# A nanobody at the strand edge of a nucleotidyltransferase

The surface this nanobody covers on its target, a nucleotidyltransferase family protein from Alphaproteobacteria, is built around an exposed beta strand. Beside the strand lie hydrophobic side chains from near the N-terminus. Further across, a helix ends in an acidic loop, and a second nonpolar patch sits among more acidic residues. The binder's CDR2 loop and adjoining framework pair with the strand, while CDR3 reaches the acidic loop and the second patch.

Target sequence: MPLPQNYIEALGRLGAAFAAYESATGHAAILVGGAAAAIHTDGEFMSADFDVVAGADQAFAEAMSASGFVADDKAVHGMGWYHPAYPAFAVEQVSGGFFDGRGERDRCLRLILQDGASIVLPAVEDMIADRLGQHEIAKGDTAMLEQARALFTLAQDLDATYLRRRISEEGGNPAHLGISEDP

Starting nanobody: QVQLVESGGGLVQAGGSLRLSCAASGFTFSDYNMAWFRRAPGKEREFVAAIYSDDRMSYYADSVKGRFTISRDHAKNTVSLQMNSLRPEDTAVYYCAAGRSGRRIPSRTRGYDYWGQGTRVTVSA

The predicted pose of the binder on its target:
Amino acid sequence: MPLPQNYIEALGRLGAAFAAYESATGHAAILVGGAAAAIHTDGEFMSADFDVVAGADQAFAEAMSASGFVADDKAVHGMGWYHPAYPAFAVEQVSGGFFDGRGERDRCLRLILQDGASIVLPAVEDMIADRLGQHEIAKGDTAMLEQARALFTLAQDLDATYLRRRISEEGGNPAHLGISEDP
Amino acid sequence: QVQLVESGGGLVQAGGSLRLSCAASGFTFSDYNMAWFRRAPGKEREFVAAIYSDDRMSYYADSVKGRFTISRDHAKNTVSLQMNSLRPEDTAVYYCAAGRSGRRIPSRTRGYDYWGQGTRVTVSA
Repeated sequence: MPLPQNYIEALGRLGAAFAAYESATGHAAILVGGAAAAIHTDGEFMSADFDVVAGADQAFAEAMSASGFVADDKAVHGMGWYHPAYPAFAVEQVSGGFFDGRGERDRCLRLILQDGASIVLPAVEDMIADRLGQHEIAKGDTAMLEQARALFTLAQDLDATYLRRRISEEGGNPAHLGISEDP
Repeated sequence: QVQLVESGGGLVQAGGSLRLSCAASGFTFSDYNMAWFRRAPGKEREFVAAIYSDDRMSYYADSVKGRFTISRDHAKNTVSLQMNSLRPEDTAVYYCAAGRSGRRIPSRTRGYDYWGQGTRVTVSA
């Protein structure tokens, strides 16, 4: 199912904020979580939440404001925003470090929209590991596990060594994917 | 019968440019994500760039960002890869790929049903 047009438009506004942030700090913000999984799978899943990793809190807040986003003090994980033109989509800064510094940034992908806006995404292996780790914390919610399994099934040519390491570092259970718990 | 035919490969000096082209036939072009992958000697295929079936998004590996641009022409059923600022590590056989949109990972080989024969790019120091 293709991603909705308003989703793509909201990503364009977020990409403008990412560009401003990177210009100000020299570091890229990274889109993570369910939105990254939705984009990676060409719309297999949908998420109204745009979870962002950015290490310079004030610079990111300024980039968001300059790009038309309004602060939302009901955010769950940290500072949050929405864009008034696209109020169905929430943005949340969830961490200052890319998977606590354990994800390999050179494995990231860069998404470019038609308007030239740019979004950085984690590698599929990092996404699987993150989804499994979060499932272990909140086992009553199967959405994370479903996303991890879909990514694993759809991406046959994974780096198995890297994937196992990242699952371990995130505290995930590789048995959910049918792979050995012991390296 | 589905066919993907690459062209535009060759020998180029480091810092130079090449434009690869892929002519597609045998399927409804607008229903498919299109991609370029490459294989260097002694290595497995690696992702280079993809463009979504509706052209709204393109994906790039970190190693080629800012240097390579994927585009396509729906009227001619072609996808192109403009390669600028070429480096010796870009030396590889480049493959065009097509995969039906939806429930696929456009940055991974499993996302693609059809593959071209490849075109060789050699970048000399």

Every structure here is modelled, and each verdict comes from a computed assessment of the interface, with no affinity measured. Residues are numbered sequentially along each chain, without an antibody numbering scheme. Each mutant is made from, and compared with, the best design so far, called the baseline.

## The acidic loop and the N-terminal patch

The first mutant changes the binder's arginine 103 to glycine. In CDR3, Arg103 rests against target Glu44 and forms a salt bridge with it. The mutant outperforms the starting design in silico and becomes the baseline. Gly103 only grazes target Thr41, Asp42, Glu44 and Leu154, so the gain may come from backbone freedom, which could be worth more here than the salt bridge.

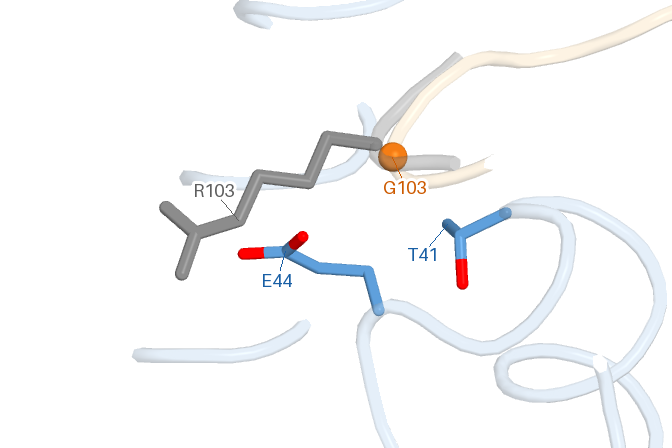
Arginine 103 to glycine, with the old side chain in gray, the new residue in orange, and target Thr41 and Glu44 in blue. Throughout, dashed lines are the polar contacts of just the one model drawn; the text follows the consensus of the predictions, so the two can differ.

In CDR2, methionine 57 to leucine alters a side chain nestled against target Leu3, Ile8, Leu111 and Leu113. This mutant is expected to be a much weaker binder. Leu57 keeps the other contacts but misses Leu3, and binder Asp55 loses its backbone hydrogen bond to target Gln114. The patch probably suits methionine's longer, unbranched chain.

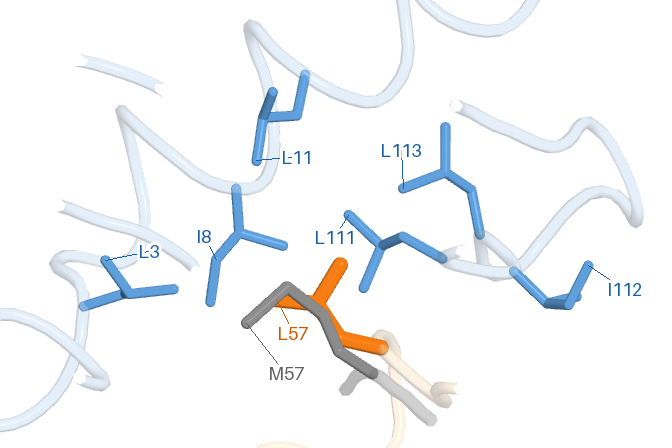
Methionine 57 to leucine among target Leu3, Ile8, Leu111 and Leu113.

## CDR3 across the helix ends

Three CDR3 substitutions come together: glycine 102 to leucine, proline 106 to tyrosine and arginine 110 to lysine. In the baseline, the Gly102 backbone hydrogen-bonds to target Asp42, Pro106 brushes target His40, and binder Arg110 lies against target Gln156 and hydrogen-bonds to it. The combination underperforms badly in silico. No reliable bound arrangement emerges, and the blame cannot be assigned to any one change.

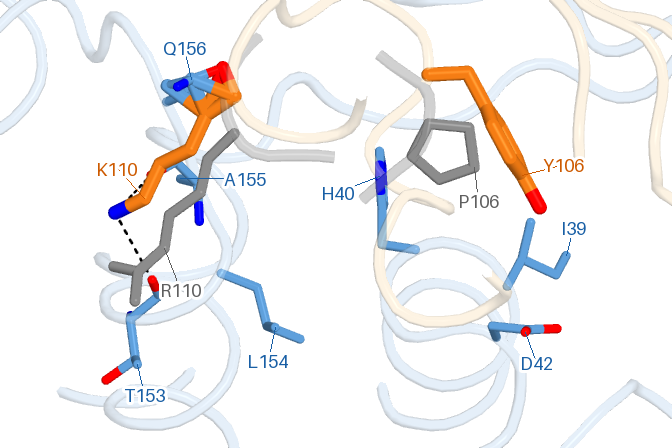
Arginine 110 to lysine and proline 106 to tyrosine, with target His40, Asp42, Leu154 and Gln156.

Isoleucine 105 to glutamate changes a CDR3 residue that sits against target Thr41, Val124, Leu151, Leu154 and Ala155. A far weaker binder is expected. Glu105 gains a hydrogen bond to target His40 but no longer packs against Thr41 or Leu151, and binder Arg108 comes off target Val124. Placing a charge in this largely nonpolar patch likely costs more than the new bond repays.

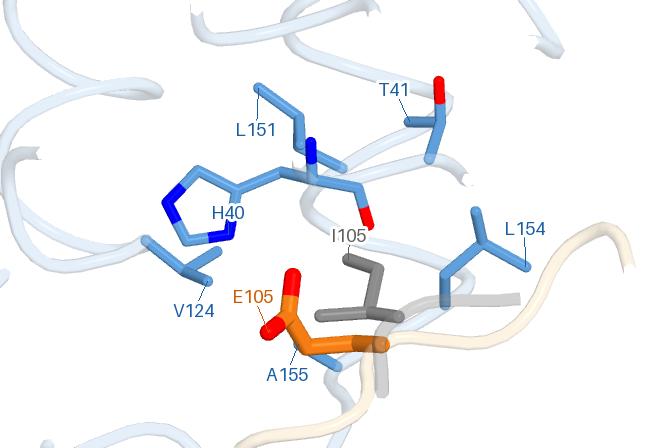
Isoleucine 105 to glutamate beside target His40, Val124, Leu151, Leu154 and Ala155.

Next door, proline 106 to asparagine replaces a binder residue with only a faint contact to target His40. In silico, the mutant underperforms by a wide margin, and its position on the target is uncertain. So slight a contact hardly explains this. Proline's ring restricts the backbone and may hold CDR3 in shape.

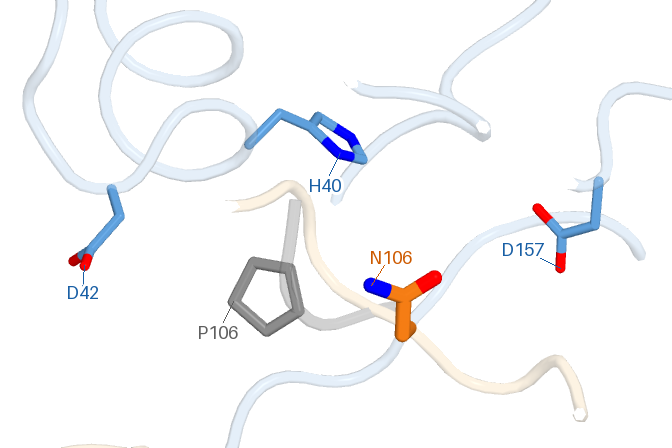
Proline 106 to asparagine near target His40, Asp42 and Asp157.

## The CDR2 tip and the middle of CDR3

Arginine 56 to lysine keeps a positive charge at the tip of CDR2. Arg56 hydrogen-bonds to target Gln5 and the Leu3 backbone, leans on Ile8, and pairs backbone to backbone with Gln114. The lysine version is expected to bind much more weakly. Lys56 retains target Ile8 and Gln114 but loses the bonds to Leu3 and Gln5, which probably need arginine's broad guanidinium group. Binder Asp55 and Tyr59 also lose contacts, and new backbone bonds from CDR3 to target Thr41 do not compensate.

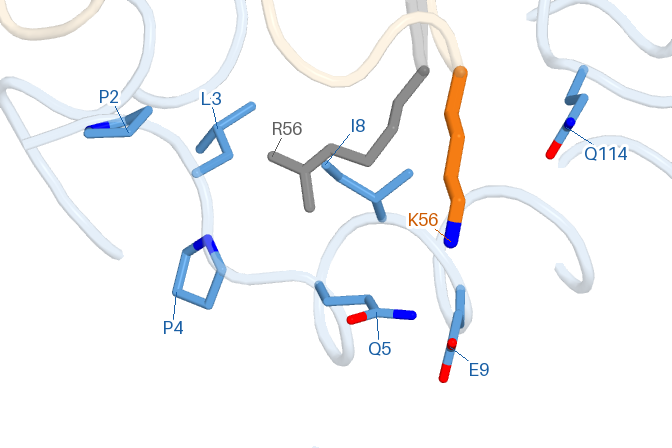
Arginine 56 to lysine with target Leu3, Gln5, Ile8 and Gln114.

Proline 106 to aspartate puts an acid where the binder lightly meets target His40. It heavily underperforms the baseline in silico and yields no dependable pose. Losing the ring is again a plausible cause, perhaps compounded by repulsion from target Asp42.

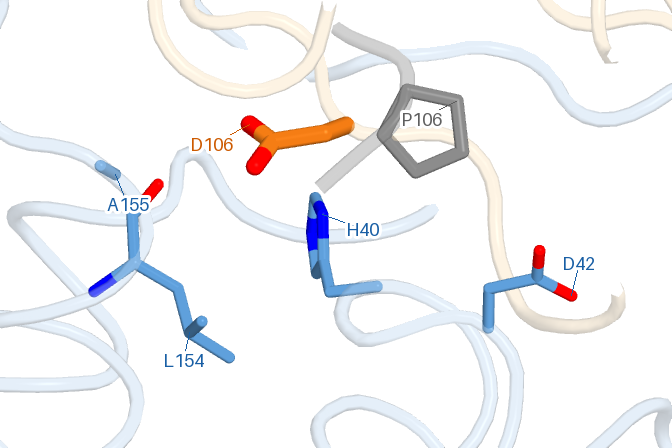
Proline 106 to aspartate, laid onto the baseline's pose, near target His40, Asp42, Leu154 and Ala155.

With arginine 56 to leucine, a nonpolar side chain replaces the one that reaches target Leu3, Gln5 and Ile8. The prediction is a much weaker binder, which cannot be placed on the target with confidence. Leucine could suit Ile8 in principle, but its side chain offers no hydrogen bonds.

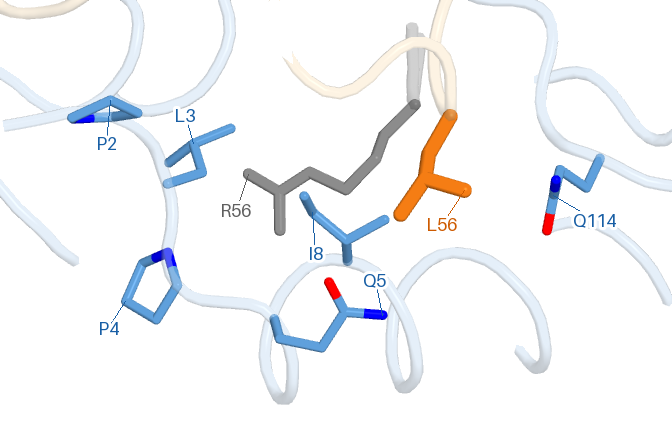
Arginine 56 to leucine beside target Leu3, Gln5, Ile8 and Gln114.

The next mutant combines aspartate 55 to glutamate, glycine 102 to proline and glycine 103 to arginine. The backbones of binder Asp55 and Gly102 hydrogen-bond to target Gln114 and Asp42, respectively, while Gly103 skims the acidic loop. This set underperforms in silico. Arg103 restores the salt bridge to target Glu44, but both backbone bonds disappear, as does the bond from binder Tyr59 to the target His40 backbone. Proline's lack of an amide hydrogen could explain the lost bond at 102, though no substitution is tested alone here.

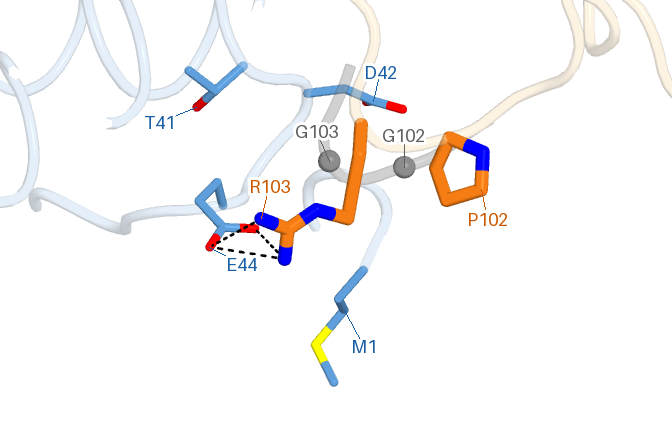
Glycine 103 to arginine and glycine 102 to proline, with target Thr41, Asp42 and Glu44.

Aspartate 55 to tryptophan enlarges the CDR2 residue whose backbone bonds to target Gln114. Much weaker binding is expected, and the modelled complex is too uncertain to read contacts from. A bulky ring may disturb the turn that presents this backbone.

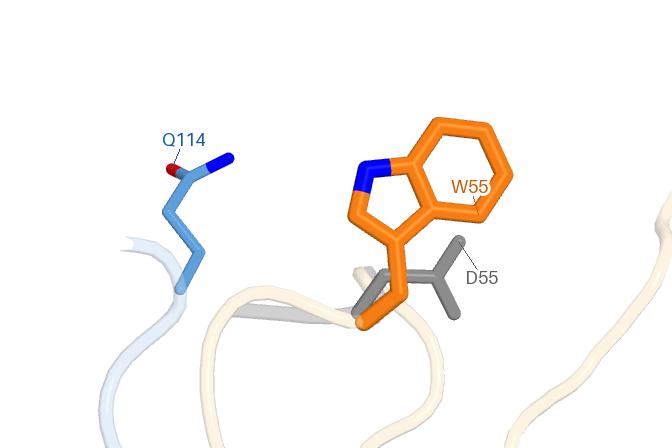
Aspartate 55 to tryptophan next to target Gln114.

Arginine 56 to phenylalanine swaps in an aromatic ring for the group that hydrogen-bonds to target Leu3 and Gln5. The mutant underperforms severely in silico, with no trustworthy bound structure. Phenylalanine is flat like the end of arginine, but flatness without hydrogen-bond donors or charge appears insufficient.

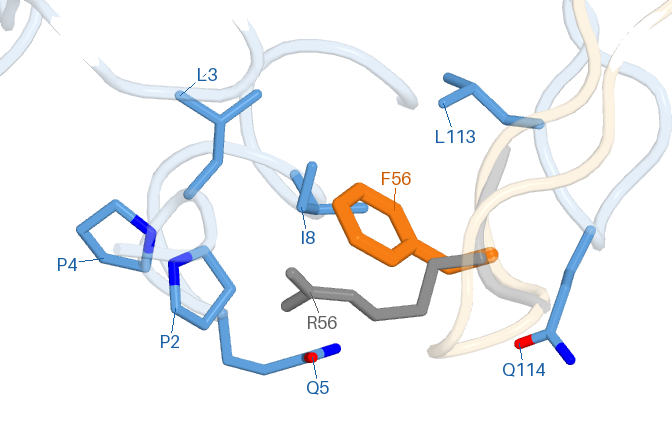
Arginine 56 to phenylalanine, superimposed on the baseline's pose, with target Leu3, Gln5, Ile8 and Gln114.

## The helix ends and the strand edge

Tyrosine 52 to serine, glycine 103 to arginine and isoleucine 105 to valine are made together. In CDR2, Tyr52 hydrogen-bonds to the target Ile39 backbone and rests on Asp42. Binder Gly103 makes only glancing contacts, and Ile105 fills the patch around target Val124, Leu151 and Leu154. This mutant is expected to be a stronger binder, and all three substitutions enter the baseline.

Ser52 has no persistent target contact, Arg103 regains its salt bridge with target Glu44, and Val105 touches target Leu154 and Ala155. Binder Arg104 gains a backbone bond to target Asp42, while binder Met57 and Tyr59 shed some contacts. The smaller side chains may let CDR3 settle against the acidic loop, but their separate contributions are unknown.

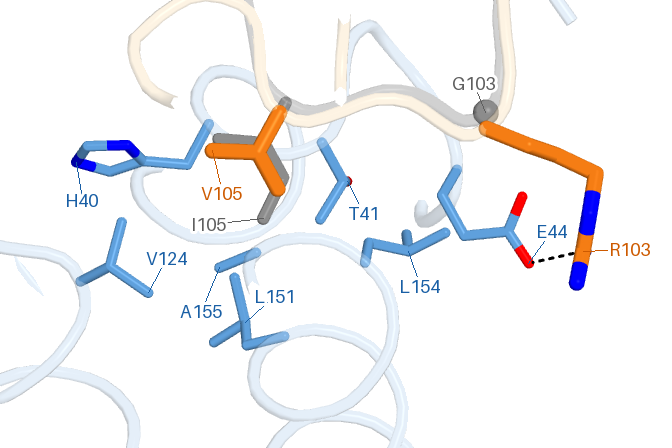
Isoleucine 105 to valine and glycine 103 to arginine, with target Glu44, Val124, Leu151, Leu154 and Ala155.

Threonine 109 to tyrosine changes a CDR3 residue that touches target Asp157 and hydrogen-bonds to it through both backbone and side chain. The result is about level in silico, so the baseline keeps threonine. Tyr109 preserves the packing and the backbone bond, suggesting that the side-chain bond is dispensable. Binder Arg104 and Arg110 lose bonds to target Asp42 and Thr153, respectively, with no evident net cost.

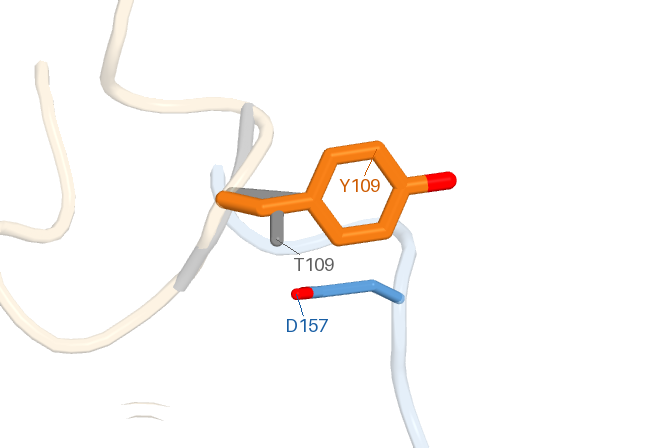
Threonine 109 to tyrosine beside target Asp157.

Serine 58 to threonine adds a methyl group where CDR2 pairs backbone to backbone with target Ile112. The mutant is expected to be a far weaker binder. Thr58 keeps that pairing and even adds a hydrogen bond to the Ile112 backbone, so the contacts do not explain the result.

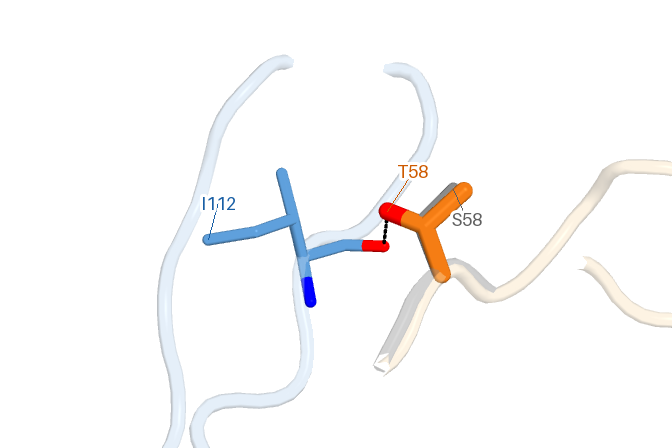
Serine 58 to threonine alongside target Ile112.

## From the acidic residues to the N-terminal helix

Arginine 103 to glycine is now made alongside Ser52 and Val105, removing the side chain that lies against target Glu44 and pairs with its charge. It outperforms the baseline in silico and is carried forward. Gly103 again makes only light contacts, and binder Arg110 loses its bond to the target Thr153 backbone. Glycine has now beaten arginine in two settings, which supports the idea that this part of the loop benefits from flexibility or less bulk.

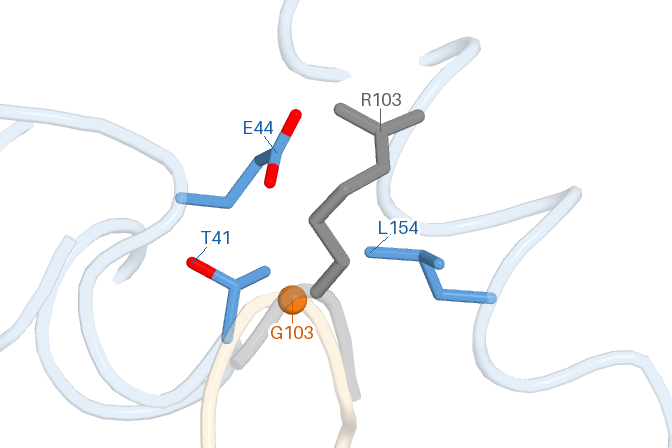
Arginine 103 to glycine with target Thr41, Glu44 and Leu154.

Another CDR3 mutant joins valine 105 to tryptophan, arginine 108 to histidine and threonine 109 to histidine. Val105 sits on target Leu154 and Ala155, and Thr109 bonds to target Asp157. Arg108 lies across target Val124, Ala155 and Asp157 and forms a salt bridge with Glu125. Together the changes greatly underperform in silico, leaving no credible pose. Crowding at 105 and loss of the salt bridge are both possible causes, and this mutant cannot separate them.

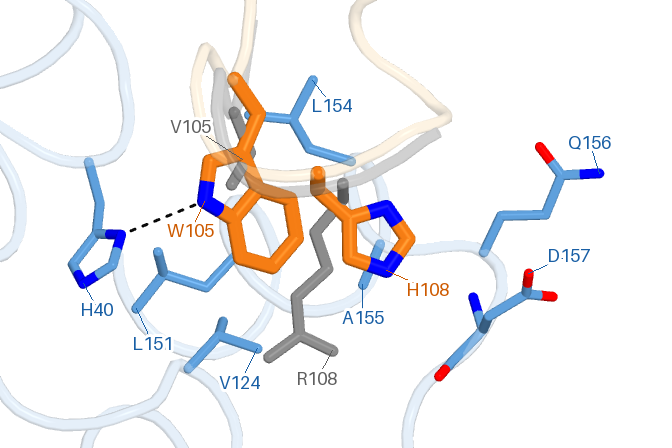
Arginine 108 to histidine and valine 105 to tryptophan, with target Val124, Leu154, Ala155 and Asp157.

Arginine 56 to tyrosine brings a ring with a hydroxyl group to the binder position that bonds to target Leu3 and Gln5. Binding is expected to be much weaker. Tyr56 lies against target Gln5, Ile8 and Gln114 and keeps the backbone pairing, while binder Met57 and Gly103 gain contacts. As with lysine, however, the hydrogen bonds to Leu3 and Gln5 are gone, and packing seems unable to replace them.

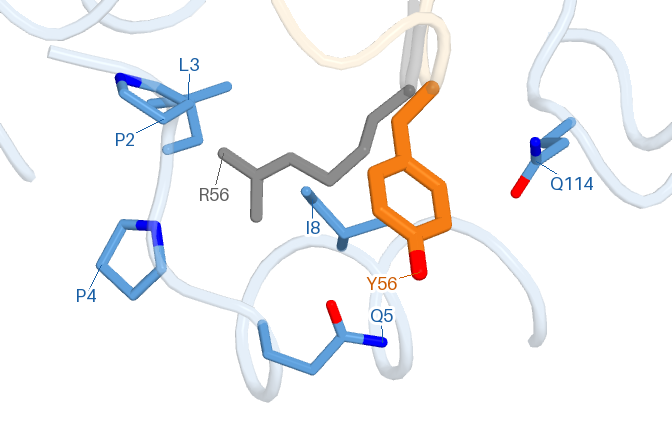
Arginine 56 to tyrosine among target Leu3, Gln5, Ile8 and Gln114.

Serine 58 to aspartate, arginine 104 to glutamine and threonine 109 to asparagine span both loops. The Ser58 backbone pairs with target Ile112, the Arg104 backbone pairs with target Thr41 and Asp42, and Thr109 bonds to target Asp157. The trio underperforms sharply in silico, and its placement on the target is unresolved. Any of the three might disturb the local backbone geometry.

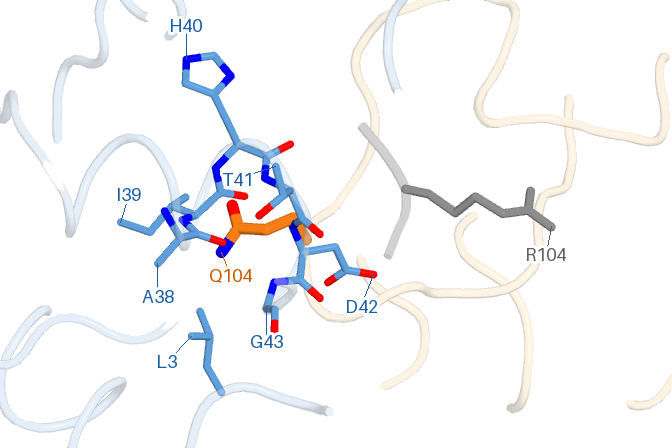
Arginine 104 to glutamine, laid onto the baseline's pose, near target His40, Thr41 and Asp42.

## The interface as a whole

The best design of the series differs from the start by tyrosine 52 to serine, arginine 103 to glycine and isoleucine 105 to valine. It is expected to be a much stronger binder than the starting nanobody, and its interface is predicted with confidence.

Its sequence: QVQLVESGGGLVQAGGSLRLSCAASGFTFSDYNMAWFRRAPGKEREFVAAISSDDRMSYYADSVKGRFTISRDHAKNTVSLQMNSLRPEDTAVYYCAAGRSGGRVPSRTRGYDYWGQGTRVTVSA

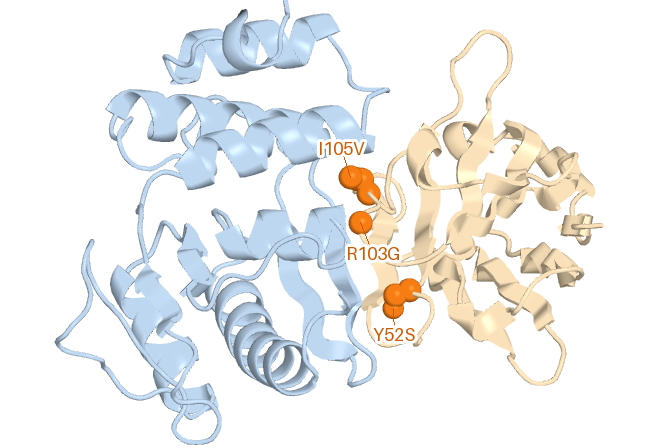
The whole final complex, with the target in pale blue, the binder in pale orange and the side chains that differ from the start as orange spheres.

Along the target strand, the predictions favor backbone pairing through binder positions 56, 58, 60 and 62. They favor arginine at 56, which reaches target Leu3 and Gln5, over lysine, leucine, phenylalanine or tyrosine. Binder Met57 and Tyr59 supply the neighboring hydrophobic contacts. Even leucine at 57 or threonine at 58 fares poorly, as does tryptophan at 55.

In CDR3, the predictions favor glycine at 103 and proline at 106, with the backbones of Gly102 and Arg104 meeting the target's acidic loop. Position 105 suits a modest nonpolar side chain, with valine favored in combination with a small serine at 52. Binder Arg108 and Arg110 reach target Glu125 and Gln156, though neither is changed alone, and position 109 accepts threonine or tyrosine with its backbone bond intact. The changes to avoid in this loop are an acid at 105, the loss of Pro106, and an arginine at 103 added just for its salt bridge.